Q: Which surface of the bacterial cation transport regulator ChaB does this antibody Fv cover?

Target: MAFQSVDHLPQDAKELPEGAQQIFMTAFNSAESDGLSESGAMQVAWSSVTAEYERSESGEWKHKPDAKADRGPLGSMQSS

Starting Fv: VH: EVQLVQSGAEVKKPGASVKVSCKASGYTSTSPVVHWVRQAPGQGLEWIGYIIPNYGYTTYRRKFQGRVTMTADTSTSTVYMELSSLRSEDTAVYYCARERYKGEHFAYWGQGTLVTVSS VL: DVQVTQSPSSLSASVGDRVTITCRSSQSLKDFSGNDVLSWYLHKPGKAPQLLIYEGSKLESGVPDRFSGSGSGTDFTLTISSLQPEDFATYYCQQISQTLFTFGQGTKVEIK

Backbone model:
């Protein structure tokens, strides 16, 4: 039941940005290998996505407002 | 064969909390998902929720949201269910159950823990 | 929320009778792969529930073959082909919708 590529994800997961699709697929496949049912693996997958992504007011999925937005091409000068 | 062993019976007063444990022992390939189910006197089985110990994820039936907390100690293969703000209607036998490997059916059940809430 | 209704709520029967219990849900009980996600349990006072049937029709190991499950989608049936004295108990169906698990209200089987 593991997904072999992001092209096989459920329709609502296909709306995710590429990075979030990878998180979804990886978490789902890991949960299935741990012995979870399909529904349990779906919960793990969505929870893993929403740990890093949120749906904006416009309906788009974006990274949560976090340190990533502060790390421009030069990296933060404050960052180690 | 996995065995689920629960903590012993408890008597509590209204407003208190109870924490019931469920320890897995034995060898088998099973799902890590642990459910809690209760049966009050004269009532049917009532699903409370589940925990996925490896991931710390929980899902609770809406009526228990805010009063139940499930936790796990994976080093001892033990899960816990804590129910707060106890009322007399929470008097019940509480069961833990585990899913079969890649199944959603409860193949393994603990012996049950009687929780009595009375003044 | 998915609603799950068992019928009948109780029944009396004699040893040897064929007993049929139904479980209906307000939504289809199939997973993403098309498998039925409905189980049947037996419960006696003072004992843990016992799994009888999973995935609608699959018999759990060690359960006598007088028990069988049938149906698909929203309508499921548990059949006991020849009731035995040890079969008096309360029977529950259980279904899953979107990670929520729901037991039917139970069917109490009393042996005359």
């Amino acid at each position: 039941m593991a997904f072999q590529s992001v092209d096989h994800l459920p329709q609502d997961a296909k709306e995710l940005p590429e990075g979030a699709q990878q998180i979804f697929m990886t978490a789902f496949n890991s949960a299935e290998s741990d012995g979870l049912s399909e529904s349990g693996a779906m919960q793990v997958a969505w929870s893993s996505v929403t740990a890093e992504y949120e749906r904006s007011e416009s309906g788009e999925w974006k990274h949560k407002p976090d340190a990533k937005a502060d790390r421009g091409p030069l990296g933060s000068m404050q960052s180690s | 064969e996995v065995q689920l062993v629960q903590s012993g019976a408890e008597v509590k007063k209204p407003g208190a909390s109870v924490k019931v444990s469920c320890k897995a022992s034995g060898y088998t390939s099973t799902s890590p998902v642990v459910h809690w189910v209760r049966q009050a006197p004269g009532q049917g089985l009532e699903w409370i929720g589940y925990i996925i110990p490896n991931y710390g994820y929980t899902t609770y039936r809406r009526k228990f949201q805010g009063r139940v907390t499930m936790t796990a100690d994976t080093s001892t293969s033990t899960v816990y269910m804590e129910l707060s703000s106890l009322r007399s209607e929470d008097t019940a036998v509480y069961y833990c159950a585990r899913e079969r490997y890649k199944g959603e059916h409860f193949a393994y059940w603990g012996q049950g823990t009687l929780v009595t809430v009375s003044s | 929320d998915v609603q799950v209704t068992q019928s009948p709520s109780s029944l009396s029967a004699s040893v040897g009778d064929r007993v049929t219990i139904t479980c209906r849900s307000s939504q289809s009980l199939k997973d993403f792969s098309g498998n039925d996600v409905l189980s049947w349990y037996l419960h006696k006072p003072g004992k843990a529930p016992q799994l009888l049937i999973y995935e609608g029709s699959k018999l759990e190991s060690g359960v006598p073959d007088r028990f069988s499950g049938s149906g698909s989608g929203t309508d499921f049936t548990l059949t006991i082909s020849s009731l035995q004295p040890e079969d008096f108990a309360t029977y529950y169906c259980q279904q899953i919708s979107q990670t929520l698990f729901t037991f039917g209200q139970g069917t109490k089987v009393e042996i005359k």

A: Mainly the Gly35–Leu36–Ser37 loop and its flanking helices. The heavy chain covers the loop, light-chain CDR1 meets target Glu38, and both chains reach target Gln43. Numbering is sequential along each chain. All structures and binding outcomes here are predictions, with no measurements behind them.

Q: Does heavy-chain S31F/E99S improve binding?

A: No, a regression is predicted, so the starting Fv remains the reference. Ser31 in CDR1 only grazes target Gly35 and Leu36, as Glu99 in CDR3 does target Ser37. The variant has no reliable pose, leaving the cause unclear.

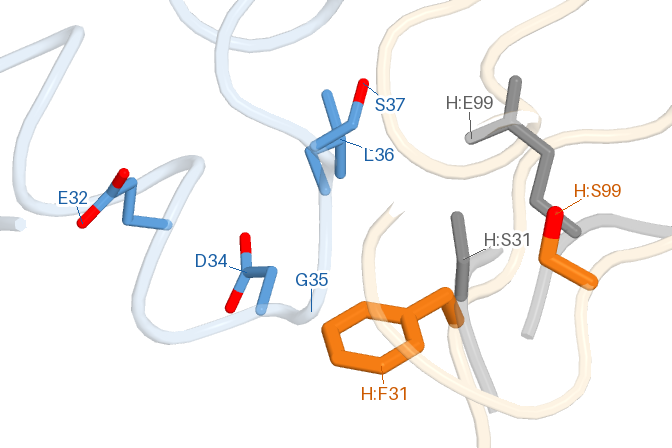
Heavy-chain S31F/E99S is overlaid on the reference pose near target Gly35, Leu36 and Ser37, with old side chains gray, new ones orange and target residues blue. Throughout, dashed lines are the polar contacts of just the one model drawn; the discussion ignores those that don't recur across predictions.

Q: How does light-chain F32L/T99I alter recognition?

A: Predicted recognition is essentially unchanged. Phe32 lies against target Phe3, Glu38 and Met42, while the smaller leucine keeps only the packing on Glu38. In CDR3, Ile99 touches target Gln43 as threonine does. Neither substitution is kept.

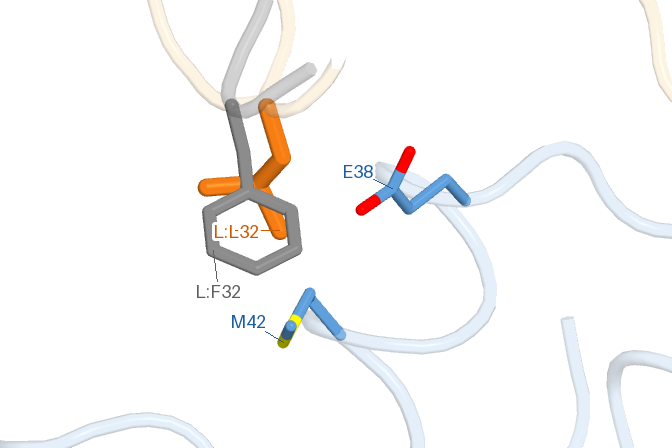
Light-chain F32L appears beside target Glu38 and Met42, with the reference overlaid on the new pose.

Q: Is heavy-chain Y101F with light-chain S33M tolerated without loss of affinity?

A: Yes, modelled affinity is about the same, and the reference stands. Either ring at heavy-chain 101 rests on target Gly35, suggesting the hydroxyl is dispensable. Light-chain Met33 trades a backbone hydrogen bond to target Glu38 for packing.

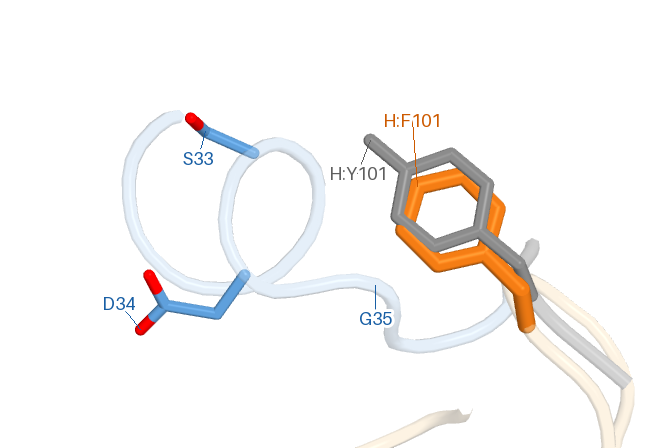
Heavy-chain Y101F is shown with target Ser33, Asp34 and Gly35.

Q: Does heavy-chain Y57D/Y101L retain less affinity than the reference?

A: No, it is expected to retain about the same. Tyr57 in CDR2 leans on target Val44 and Ser47; aspartate touches Gln43 and Val44 and hydrogen-bonds to Ser47. Leu101 still covers target Gly35. Neither ring seems essential, but the pair is not adopted.

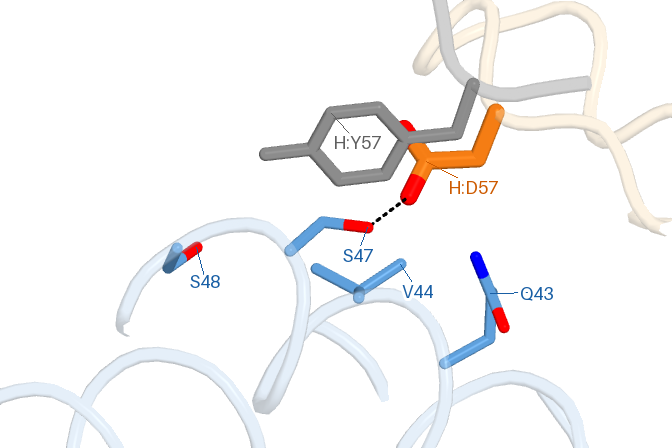
Heavy-chain Y57D is shown with target Gln43, Val44 and Ser47.

Q: Up, down, or flat: binding after heavy-chain E104Q with light-chain S33K?

A: Flat, by prediction, so neither is kept. Heavy-chain Glu104 hydrogen-bonds to target Ser37 and Ser39, whereas glutamine merely rests against Ser37. Light-chain Lys33 forms a salt bridge with target Glu38. Gain and loss may cancel, or both may matter little.

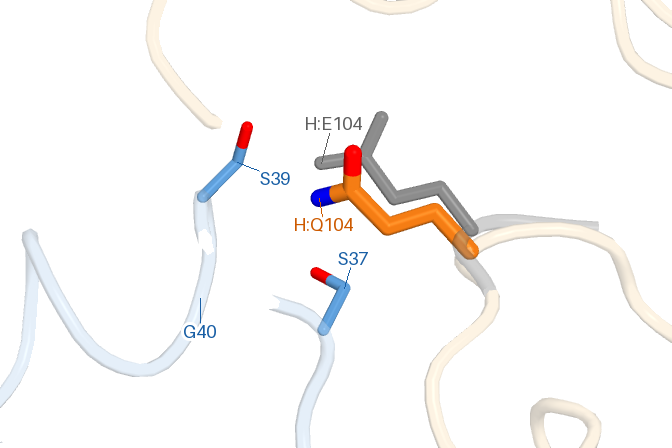
Heavy-chain E104Q appears near target Ser37 and Ser39, with the reference overlaid on the new pose.

Q: Is heavy-chain I52V/Y55K an improvement?

A: No, computed binding regresses. In the reference, Ile52 touches target Leu36, while Tyr55 lies against target Ala31 and Val44 and hydrogen-bonds to Asp34 and the Ala31 backbone. The variant cannot be placed reliably, but a shorter side chain and a charge plausibly suit this largely nonpolar patch poorly.

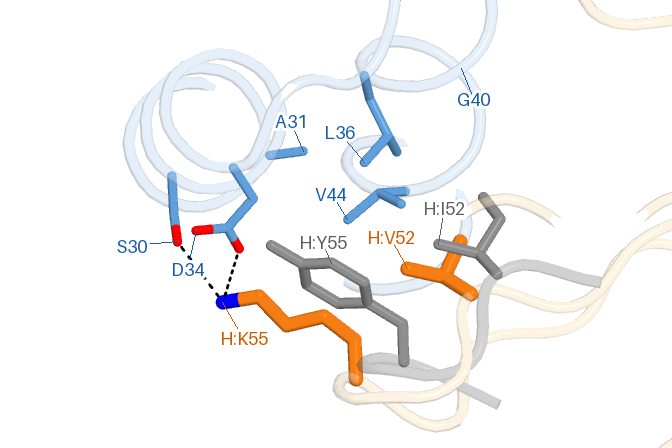
Heavy-chain I52V/Y55K is shown with target Ala31, Asp34, Leu36 and Val44.

Q: How does heavy-chain E104N with light-chain I96N affect recognition?

A: It stays about level in the model, and the reference stands. Heavy-chain Asn104 keeps contact with target Ser37 and a hydrogen bond to Ser39, filling part of glutamate's role. Light-chain 96 hardly reaches target Ser39 with either side chain.

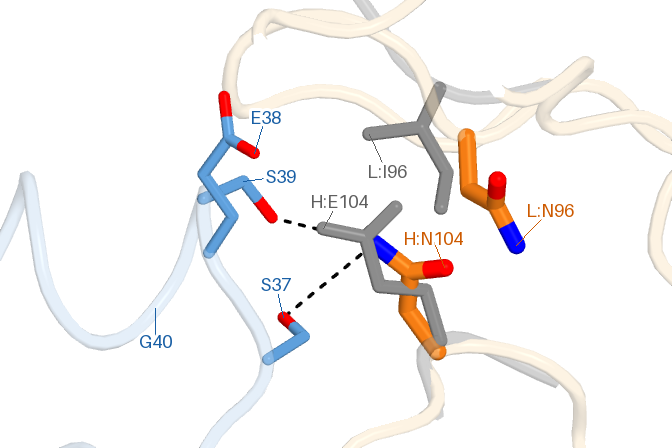
Heavy-chain E104N and light-chain I96N are shown with target Ser37 through Gly40.

Q: Does heavy-chain S31K/E99D retain less affinity?

A: Yes, far less is predicted, and no dependable pose emerges. The original residues only skim the target loop, so contacts do not explain it. One or both might support the antibody's loop shapes.

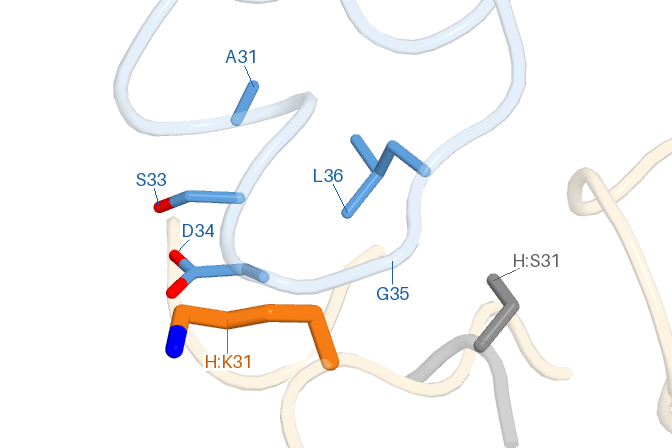
Heavy-chain S31K is overlaid on the reference pose near target Asp34, Gly35 and Leu36.

Q: Is heavy-chain Y50H/K102T tolerated?

A: No, predicted affinity drops. Tyr50 touches and hydrogen-bonds to target Gln43, and Lys102 pairs backbone to backbone with target Gly35. Histidine might fall short, or branched threonine might disturb that pairing, but the variant's pose is too uncertain to tell.

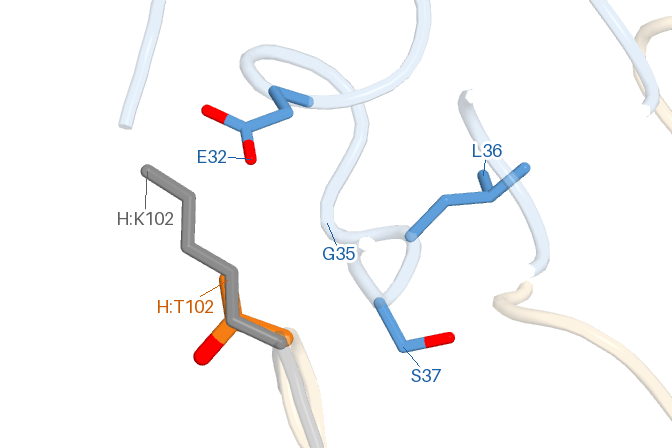
Heavy-chain K102T is overlaid on the reference pose near target Glu32 and Gly35.

Q: Up, down, or flat after heavy-chain Y55F with light-chain F32Y?

A: Computed binding is flat, so neither is kept. Heavy-chain Phe55 loses tyrosine's hydrogen bonds but still covers target Ala31 and Val44, suggesting the ring matters more than its hydroxyl. Light-chain Tyr32 holds target Glu38 and Met42 but loses Phe3.

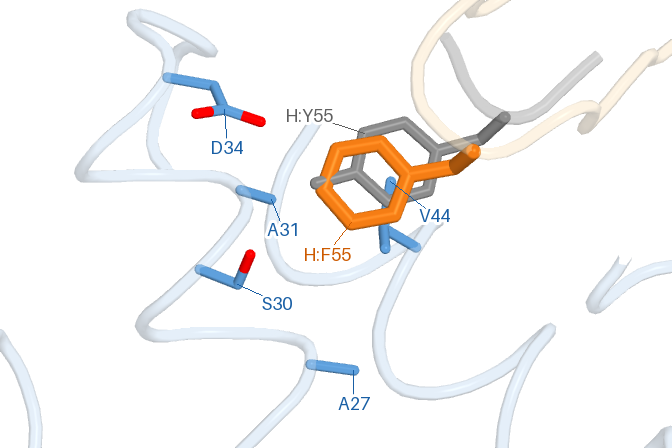
Heavy-chain Y55F is shown with target Ser30, Ala31, Asp34 and Val44.

Q: Does heavy-chain E104D with light-chain D31N improve binding?

A: Yes, a large improvement is predicted, and this becomes the reference. Light-chain Asp31 holds a negative charge near target Glu38; neutral asparagine settles against it instead. Heavy-chain Asp104 still touches target Ser37 but lacks glutamate's hydrogen bonds. Relief of repulsion is a likely explanation, though this step isolates neither substitution.

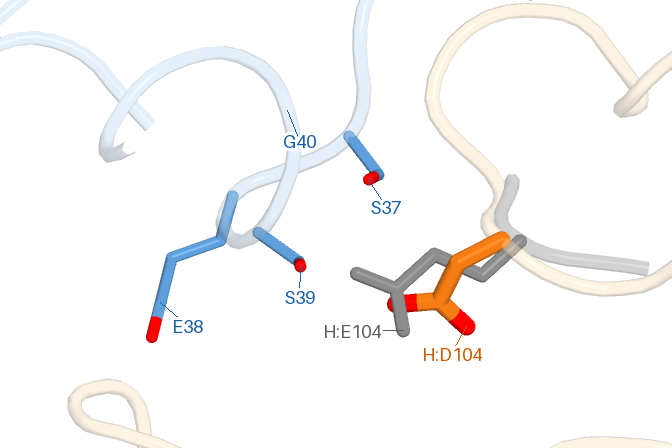
Heavy-chain E104D is shown with target Ser37 through Gly40.

Q: How does heavy-chain I52V with light-chain S33T alter recognition?

A: Predicted recognition worsens sharply. Heavy-chain Val52 still meets target Leu36. Light-chain Thr33 keeps a hydrogen bond to target Glu38 but loses the backbone one, and heavy-chain Lys102 slips off target Glu32. These modest changes hardly explain so large a drop.

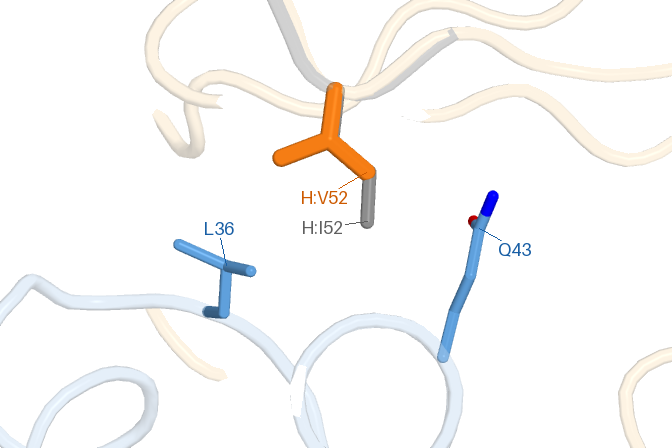
Heavy-chain I52V appears near target Leu36 and Gln43, with the reference overlaid on the new pose.

Q: Is light-chain F32R/S33K tolerated without loss of affinity?

A: No, modelled affinity falls. Arg32 gains a salt bridge to target Glu38 but gives up phenylalanine's packing on target Pro10 and Met42. Lys33 touches target Met1 instead of hydrogen-bonding to Glu38. Opposite charge apparently cannot replace that close fit.

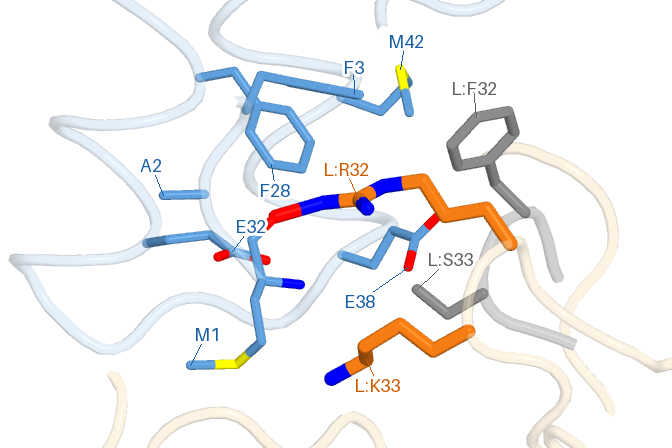
Light-chain F32R/S33K is shown with target Met1, Phe3, Glu38 and Met42.

Q: Does heavy-chain Y57L with light-chain T99N retain less affinity than the reference?

A: No, it is predicted to hold more, and it becomes the reference. Heavy-chain Leu57 keeps target Val44 and Ser47 and adds Gln43. Light-chain Asn99 adds a hydrogen bond to that same glutamine, as amides readily do. Either substitution, or both, could be responsible.

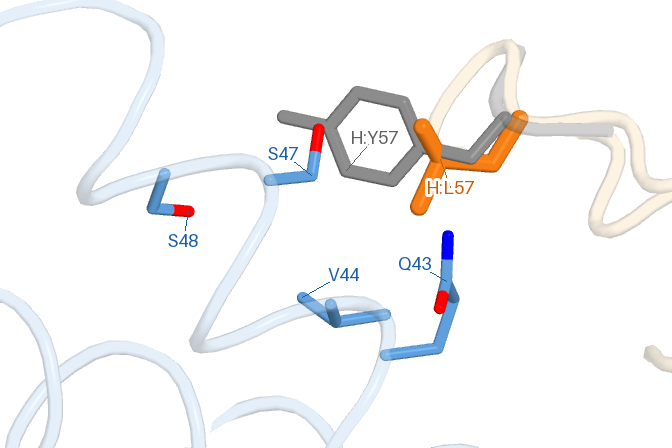
Heavy-chain Y57L is shown with target Gln43, Val44 and Ser47.

Q: Up, down, or flat after heavy-chain G103Y/D104K?

A: Far down, by prediction. Tyr103, like glycine, only brushes target Ser37, and Lys104 still rests on it. However, light-chain Phe32 and Ser33 lose their backbone hydrogen bonds to target Glu38, so the added bulk or reversed charge may shift the interface.

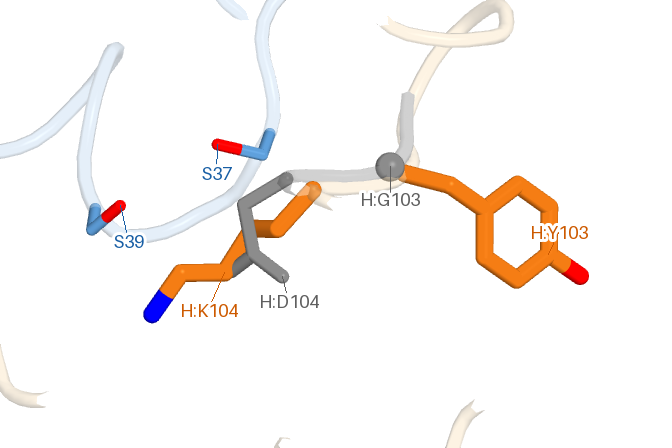
Heavy-chain G103Y/D104K is shown with target Ser37 and Ser39.

Q: Which design is best overall?

A: The one carrying heavy-chain Y57L/E104D and light-chain D31N/T99N. Its predicted binding is far better than the starting Fv's, with moderate confidence in the interface.

Final Fv: VH: EVQLVQSGAEVKKPGASVKVSCKASGYTSTSPVVHWVRQAPGQGLEWIGYIIPNYGLTTYRRKFQGRVTMTADTSTSTVYMELSSLRSEDTAVYYCARERYKGDHFAYWGQGTLVTVSS VL: DVQVTQSPSSLSASVGDRVTITCRSSQSLKNFSGNDVLSWYLHKPGKAPQLLIYEGSKLESGVPDRFSGSGSGTDFTLTISSLQPEDFATYYCQQISQNLFTFGQGTKVEIK

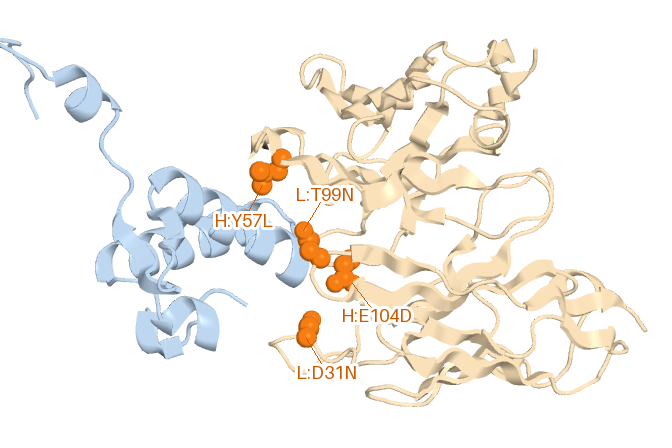
The final complex shows the target in pale blue and the binder in pale orange, with substituted side chains as orange spheres.

Q: What does this target want from a binder?

A: Around target Glu38, the predictions favor neutral light-chain partners: Asn31 alongside it, Ser33 hydrogen-bonding to it, and Phe32 reaching the nonpolar patch at target Phe3 and Met42. At target Gln43, they favor nonpolar heavy-chain Leu57 together with the amide of light-chain Asn99. Elsewhere on the heavy chain, they favor Ile52 on target Leu36, an aromatic residue at 55 over target Ala31 and Val44, Lys102 paired with target Gly35, and short Asp104 by target Ser37.

They argue against an acid at light-chain 31, positive charges at both light-chain 32 and 33, bulk and positive charge at heavy-chain 103 and 104, shortening heavy-chain Ile52, and disturbing the heavy-chain pairs Ser31 and Glu99 or Tyr50 and Lys102. Because every step changes two residues, each single-position preference is an inference.